The target was aspartate 1-decarboxylase: MRWVLRSKIHKATVTRTDLHYIGSITIDEDLLERVGLWPGEKVLIVSNTTGMRLETYVITGRRGSGEVCMNGASAHLIKAGEEIIIMGFELTDKPIAPRVVLVDRRNAVIEYLSDE

The starting binder was an antibody Fv: VH: QVQLVESGGGVVRPGRSLRLSCAASGFTFSKYSMNWVRQAPGKGLEWVAYIYAKTGDSYYRDSVKGRFTISRDDSKNTLYLQMNSLRTEDTAVYYCARENSDYSDYDSPDIALLVWGLGTTVTVSS VL: DIVMTQSPLSLSVTPGEPASISCRSSQSLVLADGDSLLDWYLQKPGHSPQLLIYLASNRASGVPDRFSGSGSGTEYTLKISRVEAEDVGVYYCMQSFLQHFTFGQGTKLEIK

A model of the two together, with the target as the first chain:
């Protein structure tokens, strides 16, 4: 079995940080649904701005808000205004077609992408 | 000349529906994201909804989500707002507004509302 | 949602004198590349709003250079170097950092 990309939000903008909240990433529930990410799911976060990488878990943000909030200690590493990539993976023995979206600076979906 | 003209406003009772239209001319409508902004009598401006040009994805303020539907017909250069289950607090002048940049400039952060219509009045009263 | 707070809410100015309007946001509006997603609009009496300033400091086409915008982070200012009678109306700041755009309460500018 292999870890394979299942979900990706490409070029999201971090809208807020909350250093005092429990370590997680808050993501607009509409975005989660478009790429098939579940609340509580582990994600890899990569900053295009700084090259920083971290893993955390997803919590739901207000639907239609465009919210992407770095919570807890991750707020030291990735700041509001940074451009990030959010990725979810699946352990599978079969090839899968990932669900990938490109978003604008408001975290509005501008394109549905296939896997590269 | 770039122009936006709203229509479809009127006086209705709470719980009823209206559909607003916004006719666009003088620019390539299909390339631009479009917005509805409203203003209650004697009050400030309040964003209502927008619809993205390329994907047709739509976003709403919380107080109208599930009741209002923004849509567009690029073949008719027309933006719509279907307003269901109207409440007295929806009473306002409704403006359509075009964003400054088209979607082909995807790196541009400029989402300012450059072109505004004249507005159409919606009154919800018993 | 991002709360936008304008100050003052009302302003009475002698023609030819300067005016200044502040706008404060409940969170930063600045992207990592330095752009501030803050706009200024004027609504003249009986008219639709018109864009004055976008990205905090850029004048829209046809806007006189007596209008200027500045600021970053959570604090922004619109200045009019010499107020004219045609500048009467209500001024709004708006953030587009989140999908839910929000306006300030408005600042009514009147002539003394």
């Amino acid at each position: 079995m292999r870890w394979v990309l299942r979900s990706k939000i490409h070029k999201a903008t971090v809208t807020r940080t909350d250093l005092h909240y429990i370590g997680s990433i808050t993501i607009d529930e509409d975005l989660l649904e478009r790429v098939g990410l579940w609340p509580g799911e582990k994600v890899l976060i990569v900053s295009n701005t700084t090259g920083m990488r971290l893993e955390t878990y997803v919590i739901t943000g207000r639907r239609g808000s465009g919210e992407v909030c770095m919570n807890g200690a991750s707020a030291h590493l990735i700041k509001a205004g940074e451009e990030i990539i959010i990725m979810g993976f699946e352990l599978t023995d079969k090839p899968i077609a990932p669900r990938v979206v490109l978003v604008d600076r408001r975290n509005a979906v501008i394109e549905y992408l296939s896997d590269e | 000349q770039v122009q936006l003209v709203e229509s479809g406003g009127g006086v209705v009772r709470p719980g009823r529906s209206l559909r607003l239209s916004c006719a666009a001319s003088g620019f390539t409508f299909s390339k631009y994201s479009m917005n509805w902004v409203r203003q209650a009598p004697g009050k400030g401006l309040e964003w209502v909804a927008y619809i993205y040009a390329k994907t047709g994805d739509s976003y709403y303020r919380d107080s109208v989500k599930g009741r209002f539907t923004i849509s567009r017909d690029d073949s008719k250069n027309t933006l719509y707002l279907q307003m269901n289950s109207l409440r007295t607090e929806d009473t306002a002048v409704y403006y359509c507004a075009r964003e400054n940049s088209d979607y082909s400039d995807y790196d541009s952060p400029d989402i300012a509302l450059l072109v505004w219509g004249l507005g159409t009045t919606v009154t919800v009263s018993s | 949602d991002i709360v936008m707070t304008q100050s003052p809410l009302s302003l009475s100015v002698t023609p030819g004198e300067p005016a200044s309007i502040s706008c404060r946001s409940s969170q930063s509006l600045v992207l990592a590349d330095g752009d501030s997603l803050l706009d200024w609009y004027l609504q003249k009496p009986g008219h639709s709003p018109q864009l004055l300033i976008y990205l905090a400091s850029n004048r829209a086409s046809g806007v006189p250079d007596r209008f200027s915008g500045s600021g970053s982070g959570t604090e922004y200012t619109l200045k009019i170097s010499r107020v004219e009678a045609e500048d009467v109306g209500v001024y709004y700041c708006m953030q587009s950092f989140l999908q839910h755009f929000t306006f300030g309460q408005g600042t009514k500018l009147e002539i003394k």

Residues were numbered sequentially along each chain, not by an antibody scheme. The site included the target loop from Asp104 to Val109, which carried Arg105 and Arg106 and ran into a strand at Ile110 and Glu111. A second loop, Arg62 to Glu67, also contributed, as did Thr13 to Arg16, Ala80 to Glu82 and the helical Arg34. All structures and changes in binding came from a computational model judging predicted interfaces, and none was measured.

The first design combined heavy-chain Y106H, in CDR-H3, with light-chain L31R/A32K, in CDR-L1. The starting antibody could not be placed reliably on the target, so the partners of the old residues were unknown. The mutations were predicted to weaken binding. The variant could not be placed either. Adding positive charge against an arginine-rich site may have been unfavorable, but no contacts were available to support that idea.

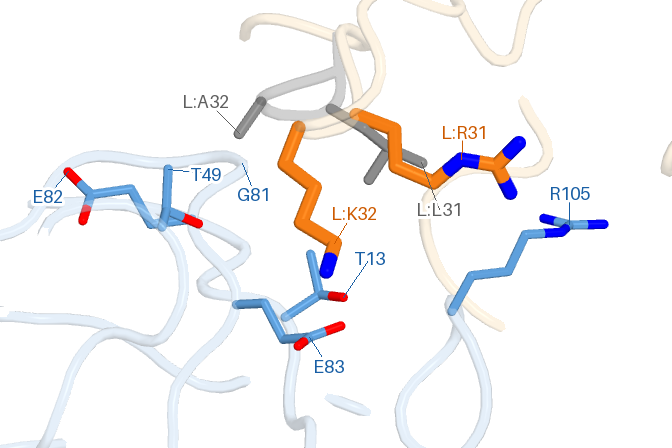
Light-chain L31R/A32K near target Thr49, Gly81, Glu82 and Arg105, with old side chains in gray, new ones in orange and target residues in blue. Here and below, any dashes link polar atoms that lie close in one sampled model; some don't hold up in repeat predictions, and the text doesn't count them.

Heavy-chain D107E and light-chain L31Y, again made on the starting sequence, lengthened an acid in CDR-H3 and put an aromatic ring in CDR-L1. Neither old residue had assignable contacts. The predicted effect was negative. The binding geometry remained uncertain and offered no explanation.

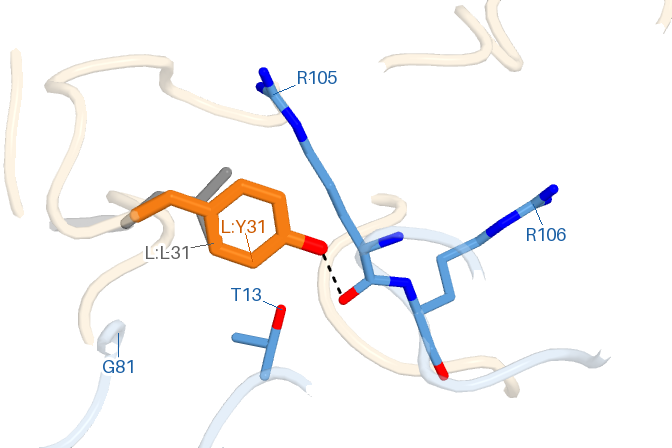
Light-chain L31Y with target Thr13, Gly81, Arg105 and Arg106.

The next design joined heavy-chain I111W to light-chain D33Y/F97Q. It enlarged a hydrophobic side chain in CDR-H3, removed a charge from CDR-L1 and replaced a CDR-L3 ring with an amide, all at positions whose partners were unknown. The modelled interaction got weaker. With no dependable structure, the loss could not be traced to any one mutation, and the starting sequence remained the best design so far.

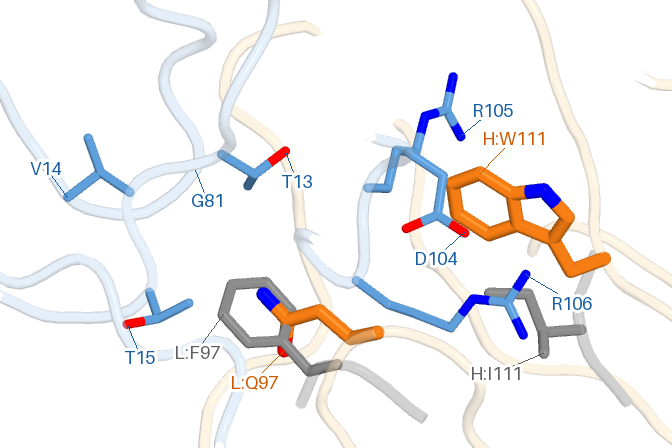
Light-chain F97Q and heavy-chain I111W with target Thr13, Thr15, Asp104, Arg105 and Arg106.

Light-chain Q99R exchanged a CDR-L3 glutamine, whose contacts were likewise undefined, for a longer, positively charged side chain. This single mutation was predicted to stabilize the complex greatly, and the antibody now took up a well-defined position. The new arginine lay against target Ser65 and Ala108 and hydrogen-bonded to the backbone of target Arg106 and Asn107. It thus linked two target loops. Backbone carbonyls are good acceptors for a guanidinium group, which probably explained how an arginine could suit a site with so many of its own. Q99R was carried forward.

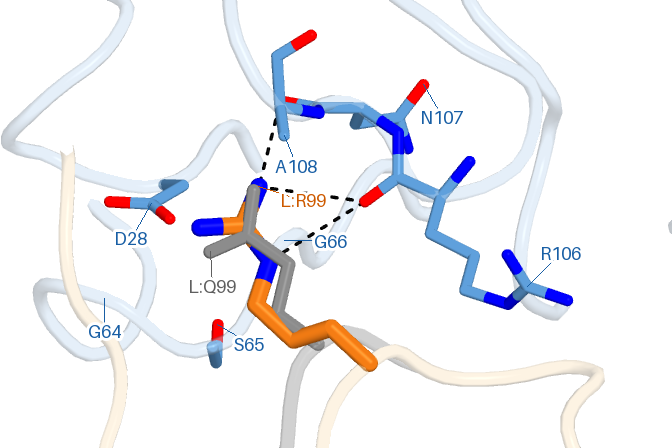
Light-chain Q99R among target Gly64, Ser65, Arg106, Asn107 and Ala108.

On that background, heavy-chain Y52R/D57W altered CDR-H2, where Tyr52 had rested on target Ile110 and Asp57 had formed a salt bridge with target Arg34. The pair was predicted to weaken binding severely, and the antibody's position became uncertain again. Giving up both a hydrophobic contact and a charge pair was a plausible cause, although their shares could not be separated.

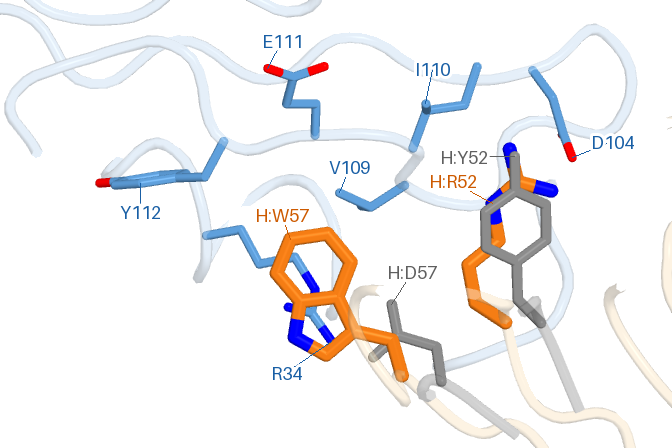
Heavy-chain Y52R/D57W with target Arg34, Ile110, Glu111 and Tyr112.

Heavy-chain D110S replaced a CDR-H3 aspartate that had made salt bridges with target Arg105 and Arg106. The change was expected to hurt. Serine kept no lasting contact with the target. Its short, neutral side chain presumably could not replace the attraction between a carboxylate and the neighboring arginines, and it offered nothing in return.

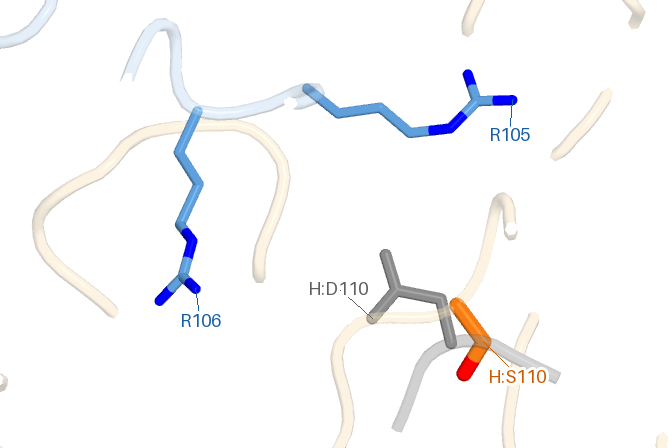
Heavy-chain D110S beside target Arg105 and Arg106.

Heavy-chain D57Y was then paired with light-chain R99Q. The aspartate had been the partner of target Arg34, while the arginine had touched target Ser65 and Ala108 and the backbone of Arg106 and Asn107. The modelled interaction became far weaker than in the best design so far, and no reliable arrangement of the complex emerged. This fitted the earlier result at light-chain position 99, since glutamine had been restored, though the loss of the heavy-chain acid may have added to the damage.

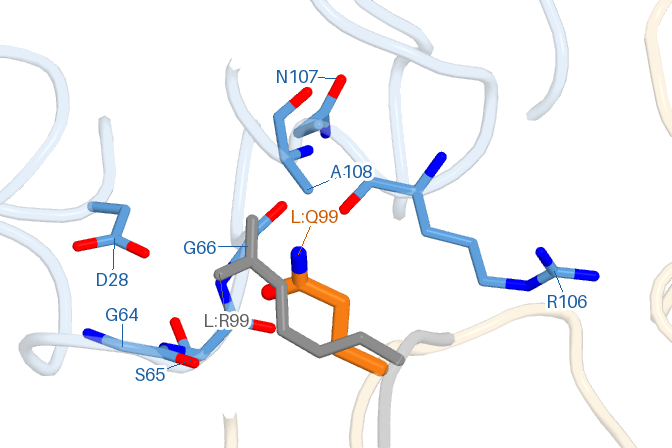
Light-chain R99Q, with the variant laid onto the earlier design's pose, near target Ser65, Arg106, Asn107 and Ala108.

Light-chain V30L slightly enlarged a CDR-L1 residue that had only grazed target Ala80 and Gly81. Predicted binding was essentially unchanged. Leucine brushed the same residues just as lightly, suggesting that the extra carbon found little to do at the edge of the interface. The design was set aside.

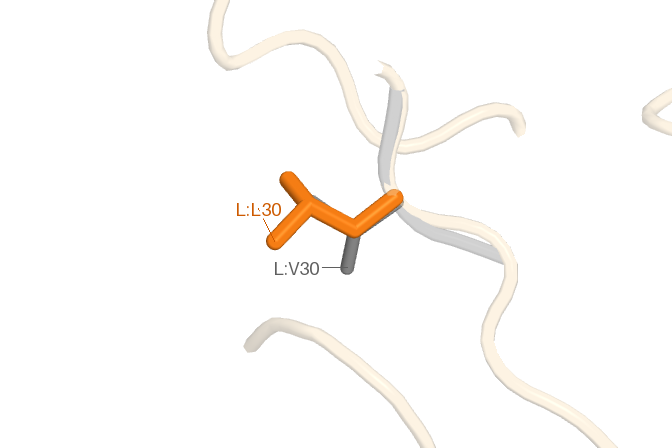
Light-chain V30L, with no target residue near enough to be drawn.

Heavy-chain I111Y placed a tyrosine in CDR-H3, where isoleucine had made no persistent target contact. It was predicted to destabilize the complex. The tyrosine did hydrogen-bond to target Asp104 and the backbone of Arg105, and it lay against Arg105 and Arg106, while heavy-chain Tyr50 also met target Arg106. However, heavy-chain Asp110 lost its salt bridges to both arginines. In this background the new contacts apparently did not repay that loss, a reminder to look at what happens to a mutated residue's neighbors.

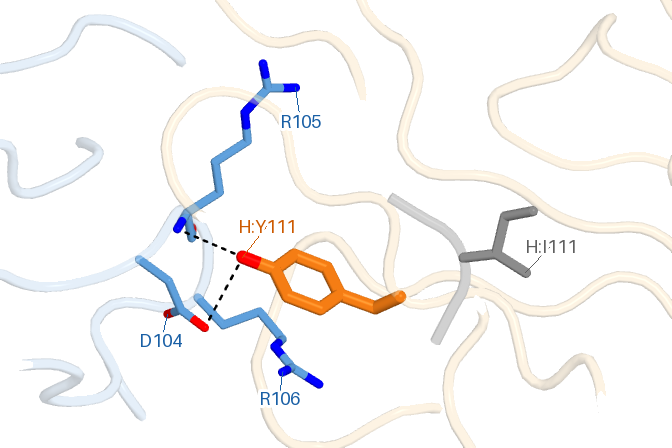
Heavy-chain I111Y, with the old binder laid onto the new pose, beside target Asp104, Arg105 and Arg106.

Another design combined heavy-chain D110F with light-chain L31H/R99Y. The aspartate had paired with target Arg105 and Arg106, the leucine had leaned on Arg105, and the arginine had spanned the target loops bearing Ser65 and Ala108. The predicted effect was strongly negative. New contacts could not be assigned because the antibody no longer had a trustworthy placement. All three mutations changed residues holding the same arginine-bearing loop, so any or all could have been responsible.

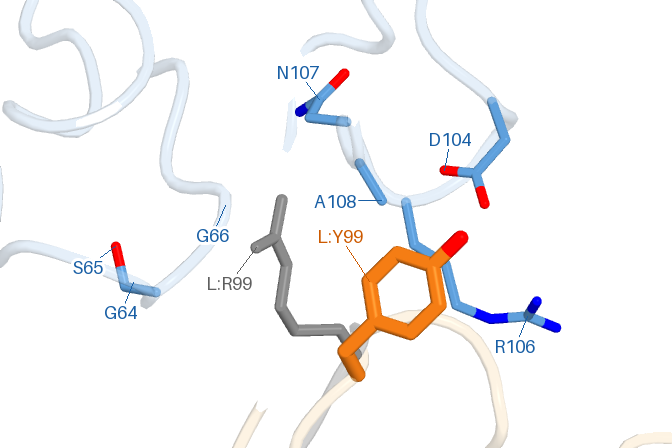
Light-chain R99Y, with the variant laid onto the earlier design's pose, near target Gly64, Ser65, Arg106 and Ala108.

Heavy-chain I111Y was next combined with light-chain V30L/H100P. In the best design so far, the isoleucine had no regular partner, the valine skimmed target Ala80 and Gly81, and the CDR-L3 histidine lightly touched target Arg62, Gly64 and Ser65. Together the mutations were predicted to strengthen binding by a large margin, and all three were kept.

Heavy-chain Tyr111 packed against target Asp104, Arg105 and Arg106 and hydrogen-bonded to the Arg105 backbone. Light-chain Leu30 and Pro100 only just reached target Gly81 and Arg62, respectively. Elsewhere, heavy-chain Tyr50 met target Ala108, and target Tyr112 gained packing from heavy-chain Thr55 and a hydrogen bond from heavy-chain Asp57. The heavy-chain Asp110 salt bridges were lost again, as was the bond from light-chain Arg99 to the target Asn107 backbone. Since I111Y alone had been unfavorable and V30L neutral, the proline may have constrained CDR-L3 in a way that let the antibody settle differently. H100P was never tried alone, however, so the gain belonged to the combination.

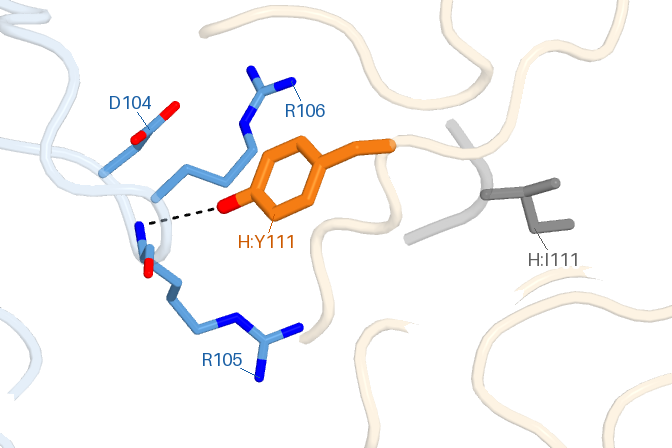
Heavy-chain I111Y with target Asp104, Arg105 and Arg106.

From this new background, light-chain L37D/F101Q changed a CDR-L1 leucine that had slight contact with target Arg105 and Arg106, and a CDR-L3 phenylalanine that had pressed against Arg106. The design was predicted to destabilize the complex substantially. Light-chain Asp37 formed a salt bridge with target Arg105, but Gln101 scarcely reached target Arg106, and the recently gained heavy-chain contacts with target Ala108 and Tyr112 disappeared. An added charge pair seemingly could not make up for these losses.

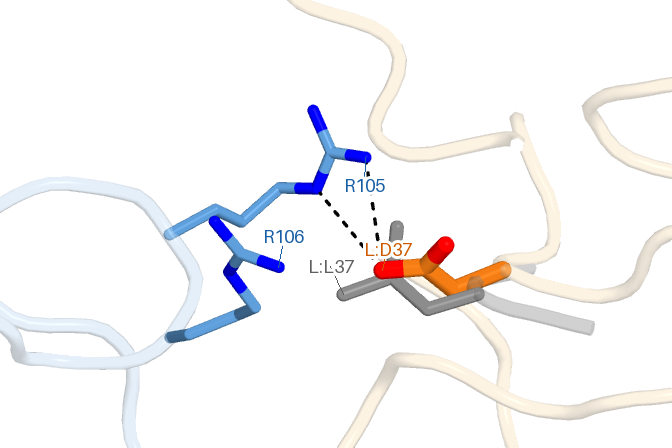
Light-chain L37D beside target Arg105 and Arg106.

The same two positions flanking the target arginines were changed by light-chain L37F/F101L, along with heavy-chain L113M at a CDR-H3 residue with no sustained target contact. The modelled interaction stayed about as strong as before, and the mutations were not retained. Light-chain Phe37 rested on target Arg105, light-chain Leu101 only brushed target Arg106, and the methionine found no partner. Heavy-chain contacts shifted too, with gains at target Gly64 and Asp104 and losses at Ala108, Val109 and Tyr112. A ring gained beside one arginine may have offset a ring lost beside the other.

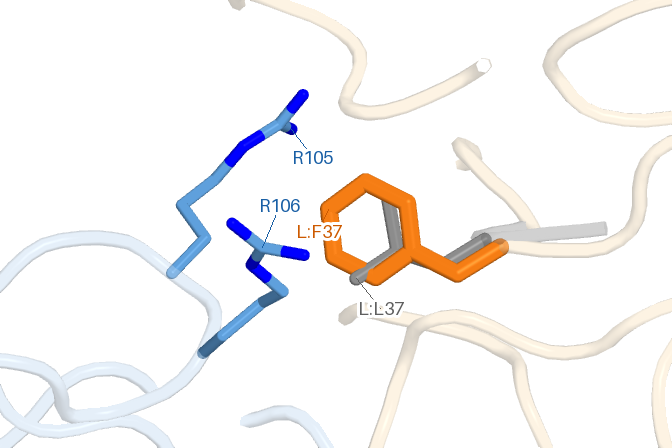
Light-chain L37F with target Arg105 and Arg106.

Light-chain A60E/S96P changed a CDR-L2 alanine that had no consistent contact with the target and a CDR-L3 serine at the fringe of target Arg106. The predicted effect was positive, and both mutations were carried forward. The glutamate still had no target partner, and the proline touched Arg106 only faintly. Light-chain Gln27 gained packing on target Arg16, whereas heavy-chain Tyr50 left target Ala108 and light-chain Arg99 lost a salt bridge it had been making with target Asp28. These contacts did not clearly explain the gain; a stiffer CDR-L3 was one possibility.

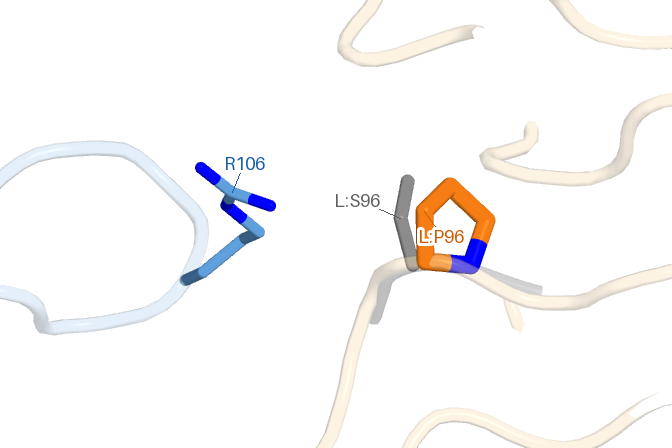
Light-chain S96P next to target Arg106.

Heavy-chain Y59R was tried with light-chain L37Y. The CDR-H2 tyrosine had lain across target Gly64 and Ala108, while the leucine had made only marginal contact with target Arg105. This design was expected to hurt binding considerably. Heavy-chain Arg59 still touched target Gly64 and formed a salt bridge with target Asp30, but it also came close to the like charge of target Arg34. Light-chain Tyr37 hardly engaged target Arg105. Heavy-chain Pro109 traded its backbone hydrogen bond to that arginine for packing, and light-chain Pro96 gained a backbone hydrogen bond to target Arg106, while heavy-chain Tyr50 and Tyr111 lost their packing on target Arg106 and Asp104, respectively. Repulsion and lost aromatic contacts were likely contributors, although neither mutation was isolated.

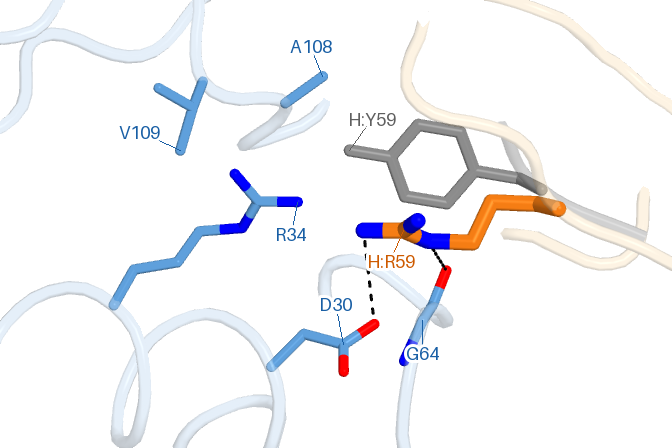
Heavy-chain Y59R with target Asp30, Arg34, Gly64 and Ala108.

The best design overall carried heavy-chain I111Y and light-chain V30L/A60E/S96P/Q99R/H100P. It had a confidently modelled interface and was predicted to bind far more strongly than the starting antibody.

Its sequence was: VH: QVQLVESGGGVVRPGRSLRLSCAASGFTFSKYSMNWVRQAPGKGLEWVAYIYAKTGDSYYRDSVKGRFTISRDDSKNTLYLQMNSLRTEDTAVYYCARENSDYSDYDSPDYALLVWGLGTTVTVSS VL: DIVMTQSPLSLSVTPGEPASISCRSSQSLLLADGDSLLDWYLQKPGHSPQLLIYLASNRESGVPDRFSGSGSGTEYTLKISRVEAEDVGVYYCMQPFLRPFTFGQGTKLEIK

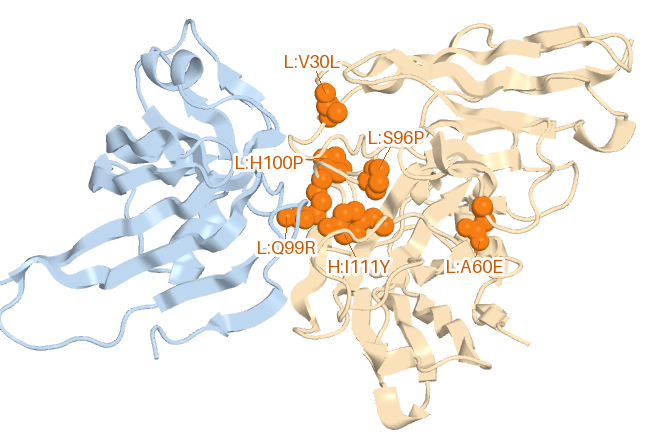
The whole final complex, with the target in pale blue, the binder in pale orange and the side chains that differ from the start as orange spheres.

Against this target, the predictions favored surrounding Arg105 and Arg106 with both acids and packing surfaces. Light-chain Asp33 and Asp35 paired with target Arg105, and heavy-chain Glu99 with target Arg106, while heavy-chain Tyr50 and Tyr111 and light-chain Leu31 and Phe101 supplied the packing. The clearest single preference was for arginine at light-chain position 99, where it could hydrogen-bond to the backbones of two target loops. Tyrosine at heavy-chain position 111 was favored only alongside light-chain V30L/H100P, and the CDR-L3 prolines at 96 and 100 were each supported only as part of a combination.

Around that center, the favored design matched charges, setting heavy-chain Asp57 against target Arg34, heavy-chain Lys54 against target Glu111, and heavy-chain Asp62 and light-chain Asp1 against target Arg62. Aromatic rings covered uncharged patches, with heavy-chain Tyr52 and Tyr106 on target Ile110, heavy-chain Tyr59 on target Gly64 and Ala108, and light-chain Phe97 on target Thr13 and Thr15. Most of these roles rested on modelled contacts rather than single mutations. The predictions argued against removing a paired acid without compensation, bringing positive charge near target Arg34, and giving up aromatic packing for a new salt bridge.